The target is an antibiotic biosynthesis monooxygenase from an unclassified Rhodococcus, or possibly one domain of that enzyme. Its binding site combines strand residues such as Y10, helical residues such as F71 and R75, and a long loop from F81 to R91 that mixes aromatic and charged side chains.

Target sequence: MTATNTTIGYIVFHYPTQGRTSDLTHRVETAVAALRSTSGCITADSWVTPDDDAVVATGRWQSEEALEASFATCREQGVDFHFDERERQPRRTFKLRPTTHSDCP

The starting binder, an 80-residue helical minibinder: SLEELEREKKKEVYKLLGMAELLIEMVEEIDEESRKEAREFRKRREEIKREFERGEDLDEVAEKLYDLISDLQEYLMRVA

Folding the sequences together gives this model.
Amino acid sequence: MTATNTTIGYIVFHYPTQGRTSDLTHRVETAVAALRSTSGCITADSWVTPDDDAVVATGRWQSEEALEASFATCREQGVDFHFDERERQPRRTFKLRPTTHSDCP
Amino acid sequence: SLEELEREKKKEVYKLLGMAELLIEMVEEIDEESRKEAREFRKRREEIKREFERGEDLDEVAEKLYDLISDLQEYLMRVA
């Protein structure tokens, strides 16, 4: 990547319904694996917070356009990002930019 | 019991209606284009709410609300 495009971080908190952490984790793992295989995805990983409070997806993309394209590609391939009864509340999603260089005030 | 199951399903529908309203309010606050989109999302929510009030199948009502919430979250991902 030699373009001036800025890499984009991405983090999503999914909040499992009581007793559904394992089911939700499996779906998130499947989605993350699919995203990792798309062009422009640098990394994509899944995590569970202590006490099974949230299932977290994290990732980095070469650009915001690459991020959007990855999700579109995965939807076309049948990957399920749908909100359903496995989640007890809306997801919290953050698009992140890298910190700037300290050499410039 | 069947009555207890129905009561639990109604509670879920009320919860989903609230979630959708919260998400619609978030969309509404982004910009003017999003305010127009929020009005369309709200029309969908209101139609589903009327179906619920008319006693439509609770599983079908919930499924429509899950679809709406999914579309709202996808919209927020793109523009927020």
């Amino acid at each position: 990547m030699t373009a001036t495009n800025t890499t984009i971080g991405y983090i999503v908190f999914h909040y499992p319904t009581q007793g559904r952490t394992s089911d939700l984790t499996h779906r998130v793992e499947t989605a993350v694996a699919a995203l990792r295989s798309t062009s422009g995805c640098i990394t994509a990983d899944s995590w569970v917070t202590p006490d099974d409070d949230a299932v977290v997806a994290t990732g980095r993309w070469q650009s915001e356009e690459a991020l959007e394209a990855s999700f579109a590609t995965c939807r076309e391939q049948g990957v399920d990002f749908h909100f359903d009864e496995r989640e007890r509340q809306p997801r919290r999603t953050f698009k992140l930019r890298p910190t700037t260089h300290s050499d410039c005030p | 019991s069947l009555e207890e199951l129905e009561r639990e399903k109604k509670k879920e529908v009320y919860k989903l209606l609230g979630m959708a309203e919260l998400l619609i309010e978030m969309v509404e606050e982004i910009d003017e284009e999003s305010r127009k989109e929020a009005r369309e999302f709200r029309k969908r929510r209101e139609e589903i709410k009327r179906e619920f009030e008319r006693g439509e199948d609770l599983d079908e009502v919930a499924e429509k609300l899950y679809d709406l919430i999914s579309d709202l979250q996808e919209y927020l991902m793109r523009v927020a």

All structures and binding effects here come from computation rather than measurement. Each mutant is compared with the parent sequence, meaning the best design up to that point.

At the outset, the binder's first helix meets the target loop through K15, M19 and L23. Its third helix runs along the target from Y66 to E74, and its tail reaches target Y10, F71 and K95.

The first mutant pairs M19→N with E37→K, and the modelled interface improves. In the first helix, M19 lay against target F83, Q89 and P90, whereas the shorter, polar asparagine touches only P90. Position 37, in the second helix, has no lasting contact either way, and binder R78 loses its backbone hydrogen bond to target K95. These contacts do not explain the gain, and neither mutation can claim it alone. Both enter the parent sequence.

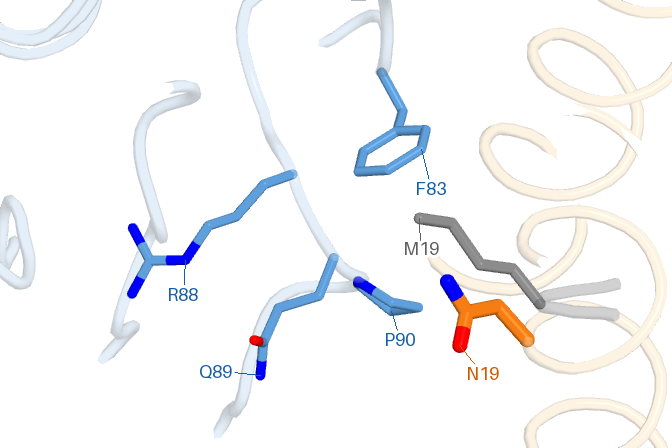
M19→N beside target F83, R88, Q89 and P90, with the old side chain in gray, the new one in orange and target residues in blue. Dashes in these pictures mark polar contacts in a single prediction; the description keeps to bonds found in a majority of the models.

With K43→E and E74→F, computed binding stays about level. Position 43 is away from the interface. Phenylalanine at 74 still leans on target R75 but cannot keep glutamate's salt bridge to it. Binder D71 forms one instead, which may offset the loss. The parent sequence stays as it is.

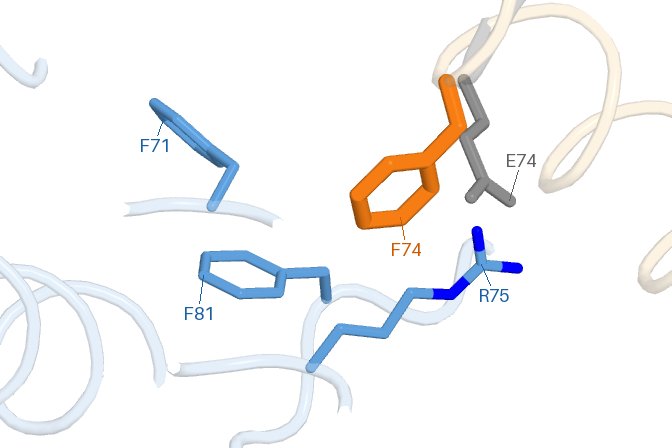
E74→F near target F71, R75 and F81.

Combining L23→F and Q73→A makes the modelled interface deteriorate sharply, leaving no reliable placement for the binder. L23 rested on target P90, while Q73, in the third helix, touched P90 and R91 and hydrogen-bonded to the R91 backbone. Alanine cannot make that side-chain bond, and a phenyl ring may crowd the proline.

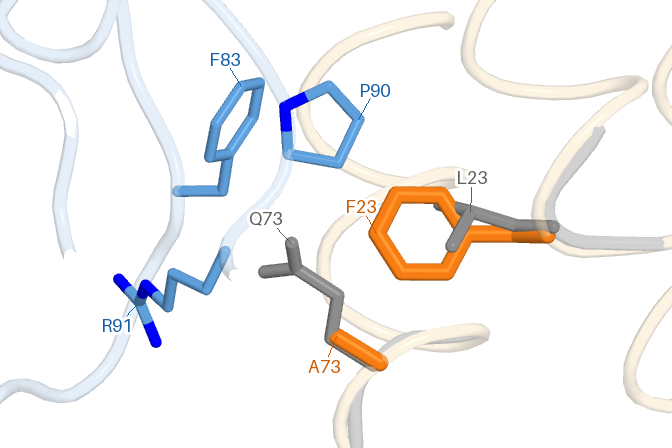
L23→F and Q73→A, laid onto the parent's pose, with target F83, P90 and R91.

Next come A62→K, E74→F and M77→G, and computed binding goes down. Position 62 makes no stable contact before or after. F74 trades the salt bridge for contact with both target F71 and R75, and binder R78 regains its bond to target K95. Glycine at 77 keeps its own backbone bond to K95 but gives up methionine's packing against target Y10 and F71, a possible source of the loss.

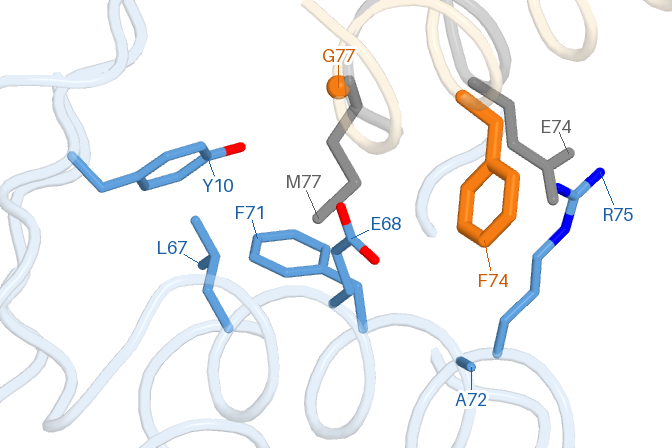
M77→G and E74→F among target Y10, E68, F71 and R75.

For L23→E, E74→S and R78→K, computed binding falls a long way. E23 still reaches target P90, but puts a charge against a nonpolar ring. Serine at 74 loses hold of target R75, and binder Q73 loses its bond to the R91 backbone. K78, like the arginine before it, only grazes the target. Weakening several attachments at once probably accounts for the drop.

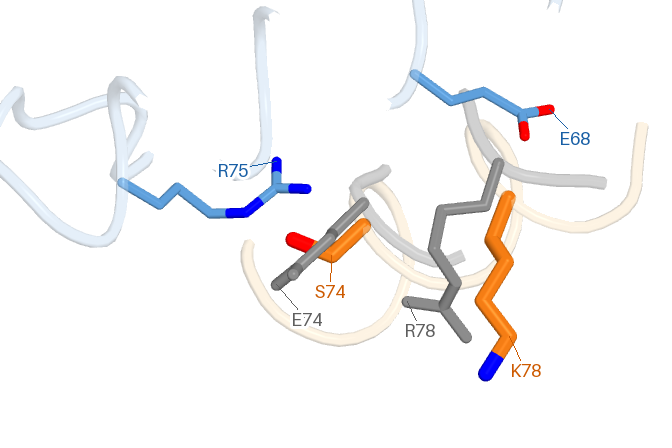
R78→K and E74→S near target E68 and R75.

The mutant carrying Y66→H, S70→I and M77→E deteriorates severely, with no dependable modelled complex. Y66 covered target F83, D84 and E85, and S70 hydrogen-bonded to H82 and the F83 backbone. Histidine offers a smaller ring, isoleucine lacks the hydroxyl, and glutamate brings a charge to where M77 met two aromatic rings. Any of these could be responsible.

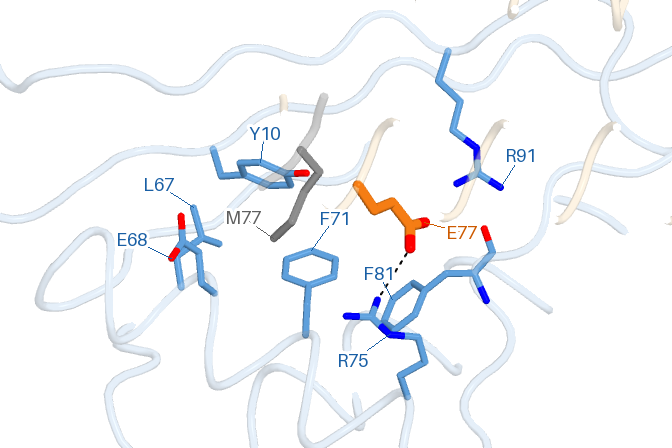
M77→E with surrounding target residues, including Y10, F71 and F81.

When Y66→F accompanies E74→L, computed binding drops steeply and the binder's position becomes uncertain. Residue 66 loses only its hydroxyl, which may matter beside the polar target residues D84 and E85. Leucine removes the salt bridge to target R75, though phenylalanine did so earlier at no evident cost, so that loss alone is an incomplete explanation.

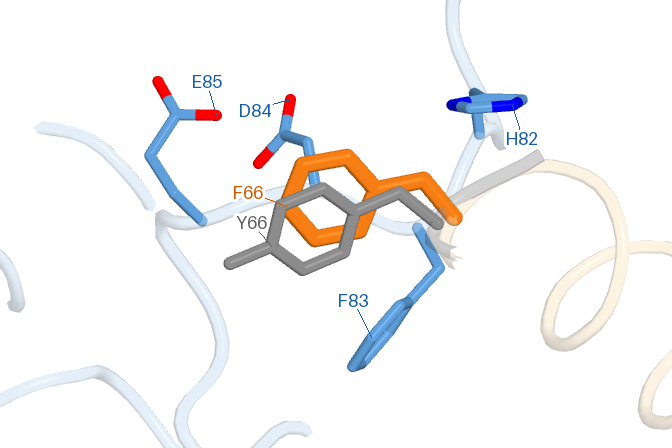
Y66→F alongside target H82, F83, D84 and E85.

N19→V with L23→V sends computed binding far down, again without a trustworthy pose. Both original residues touched target P90. Valine branches close to the backbone, suits helices less well than leucine and has less reach, so the pair may no longer cradle the proline.

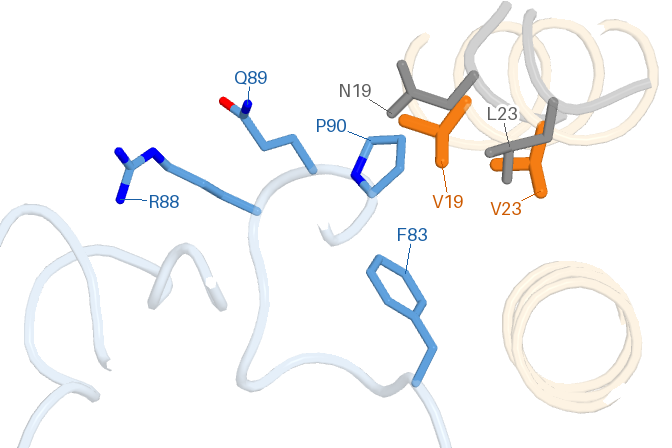
N19→V and L23→V near target F83, R88, Q89 and P90.

After Q73→E and R78→V, the modelled interface is much worse. E73 keeps the bond to the target R91 backbone, adds a salt bridge to R91, and touches F83 in place of P90. V78 makes a backbone bond to target K95, which the parent's arginine only brushed. The contacts leave this result unexplained, a reminder that an extra salt bridge guarantees nothing.

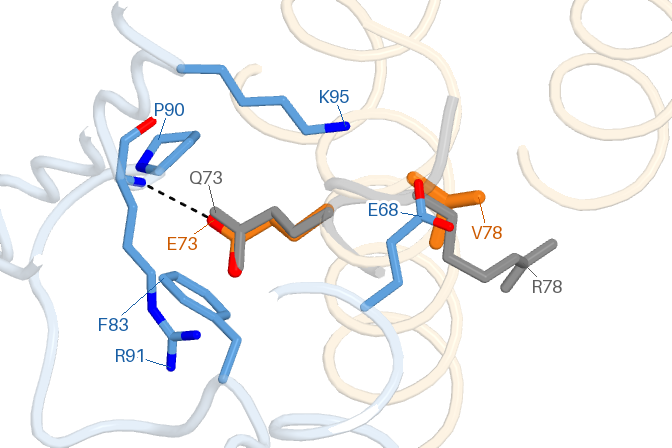
Q73→E and R78→V with target E68, F83, P90, R91 and K95.

S70→R and R78→L together bring a large decline in computed binding, and no convincing pose emerges. Since R78 had little contact to lose, suspicion falls on position 70. Serine bonded at close range to target H82 and F83, where a long, charged arginine may not fit.

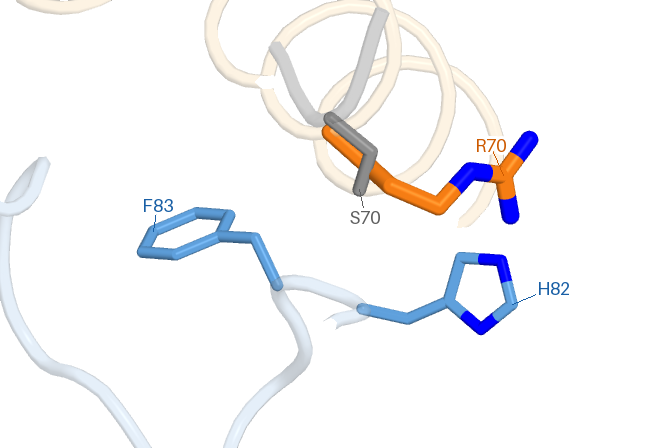
S70→R facing target H82 and F83.

With K15→R and L23→H, the modelled interface deteriorates heavily and the binder cannot be placed reliably. K15 donated a hydrogen bond to the target R88 backbone, and arginine keeps the charge but changes the geometry. Histidine sets a polar ring where leucine gave target P90 a nonpolar partner.

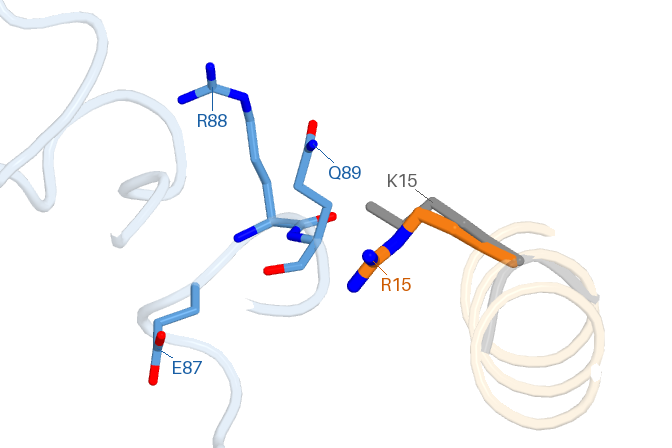
K15→R, laid onto the parent's pose, by target E87, R88 and Q89.

The combination of E74→F, M77→G and R78→A improves the modelled interface greatly. The pose shifts, and the tail finds new partners. G77 gives up methionine's packing and the K95 bond, and its backbone bonds to target Y10 instead. A78 bonds through its backbone to target R91 and nestles against R91 and T93. Binder V79 now bonds to Y10 too and fits against target F71 and F81, while F74 meets F71 and R75. The E74 salt bridge is gone, as is binder D67's bond to target H82.

Small side chains plausibly let the tail's backbone approach the target strand. E74→F and M77→G did poorly earlier, alongside A62→K and with R78 intact, which hints that alanine matters without isolating it. All three mutations join the parent sequence.

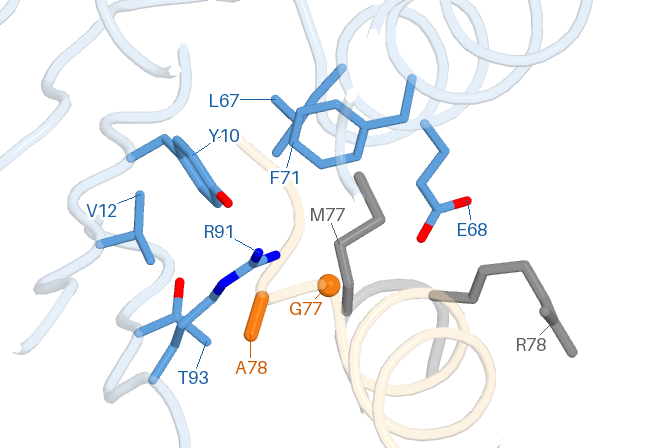
M77→G and R78→A among target Y10, V12, F71, R91 and T93.

On this parent, D71→Y and Q73→D make computed binding plunge, with no settled pose. Tyrosine cannot replace binder D71's salt bridge to target R75. Aspartate is shorter than glutamine and lacks its amide donor, so it may miss the target R91 backbone.

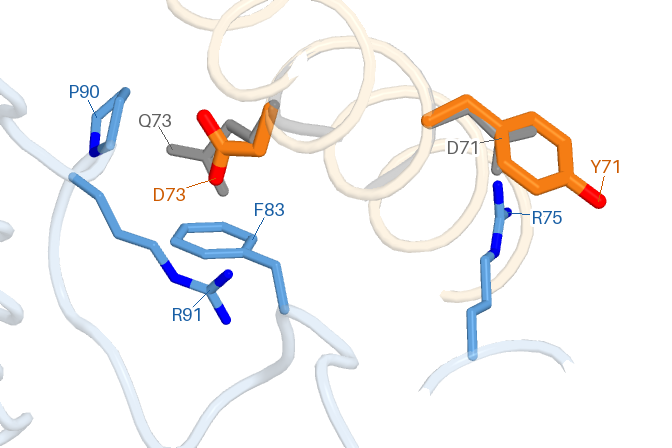
D71→Y and Q73→D, laid onto the parent's pose, with target R75, F83, P90 and R91.

The modelled interface also deteriorates drastically for L16→F, Q73→E and V79→L, and no credible complex forms. L16 only skimmed target F83, and Q73 bonded to the R91 backbone. V79 made backbone bonds to target Y10 and R91 while lying against F71 and F81. Leucine might overfill that spot, although the added charge at 73 or the ring at 16 could also be at fault.

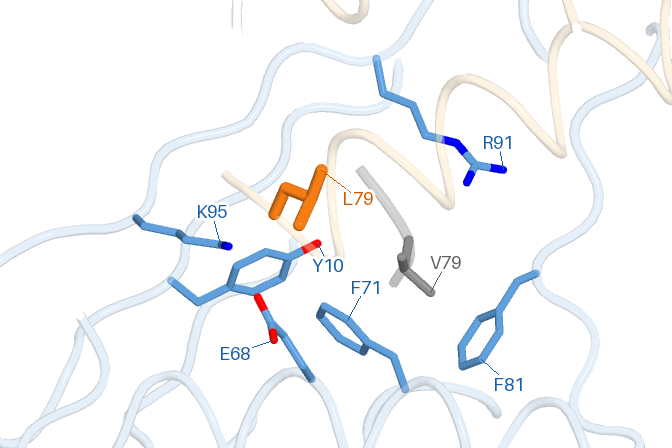
V79→L, laid onto the parent's pose, among target Y10, F71, F81 and R91.

N19→D, E63→K and D71→E leave computed binding essentially unchanged. D19 touches target P90 as asparagine did, E71 preserves the salt bridge to target R75, and position 63 stays clear of the target. Similar chemistry seems to do the same job, and the parent sequence is retained.

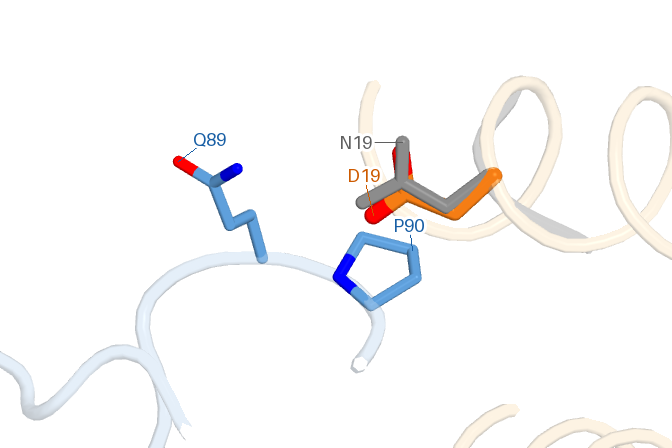
N19→D next to target Q89 and P90.

Pairing L16→M with A78→V takes computed binding down substantially. M16 loses leucine's faint contact with target F83. V78 loses alanine's backbone bond and packing at target R91 and T93, and merely grazes F71. Binder V79 also lets go of R91, and added contacts from binder D67 and S70 to target H82 do not compensate. Valine's extra bulk may push the tail out of place.

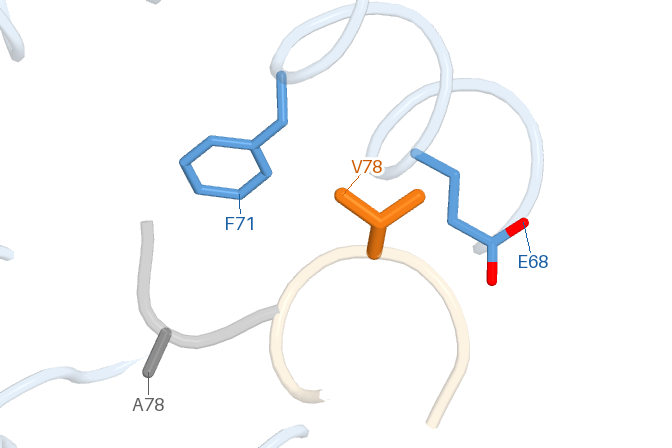
A78→V near target E68 and F71, with the old binder laid onto the new pose.

With N19→W and S70→V, the modelled interface deteriorates badly and the pose is no longer reliable. Tryptophan is far bulkier than the asparagine beside target P90, and valine cannot make serine's side-chain hydrogen bonds around target H82 and F83.

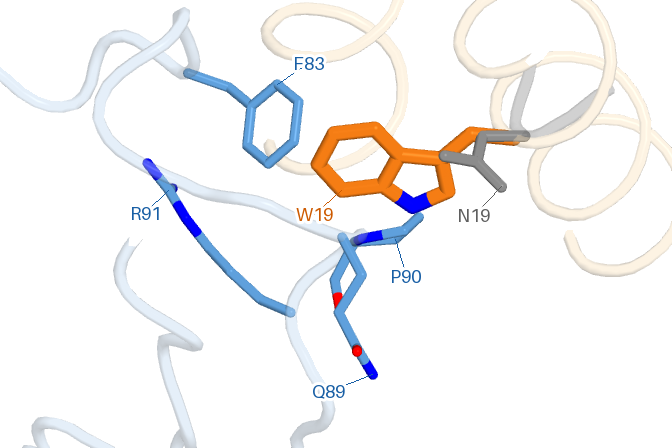
N19→W, laid onto the parent's pose, with target F83, Q89, P90 and R91.

The best design overall carries M19→N, E37→K, E74→F, M77→G and R78→A. Its computed binding is far above the starting binder's, and its interface is predicted with confidence.

Final sequence: SLEELEREKKKEVYKLLGNAELLIEMVEEIDEESRKKAREFRKRREEIKREFERGEDLDEVAEKLYDLISDLQFYLGAVA

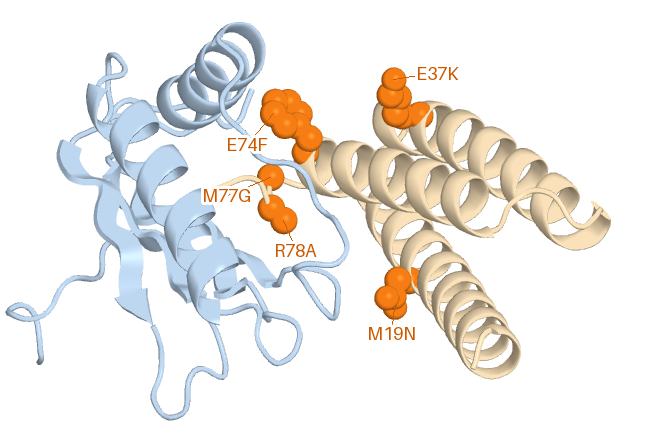
The final complex, with the target in pale blue, the binder in pale orange and the changed side chains as orange spheres.

For this target, the predictions favor a tail that binds largely through its backbone. Small G77 and A78 lead into V79, which sits against target F71 and F81, and A80, whose backbone bonds to target Y10, H14 and R27. Nearby, they favor an aromatic ring at binder position 74 for target F71 and R75, with an acid of either length at binder position 71 to pair with R75.

Along the target loop, they favor binder Y66 and I69 against F83, and K15, S70 and Q73 for hydrogen bonds to the backbone of R88, F83 and R91 respectively. Target P90 is served by L23 and a small polar residue at 19, either asparagine or aspartate.

The changes to avoid are extra bulk at 78 or 79, loss of the hydroxyl at 70, and replacement of L23, Y66 or Q73. Every mutant with such a change had much lower computed binding, though each carried other mutations too, so the blame at any one position remains an inference.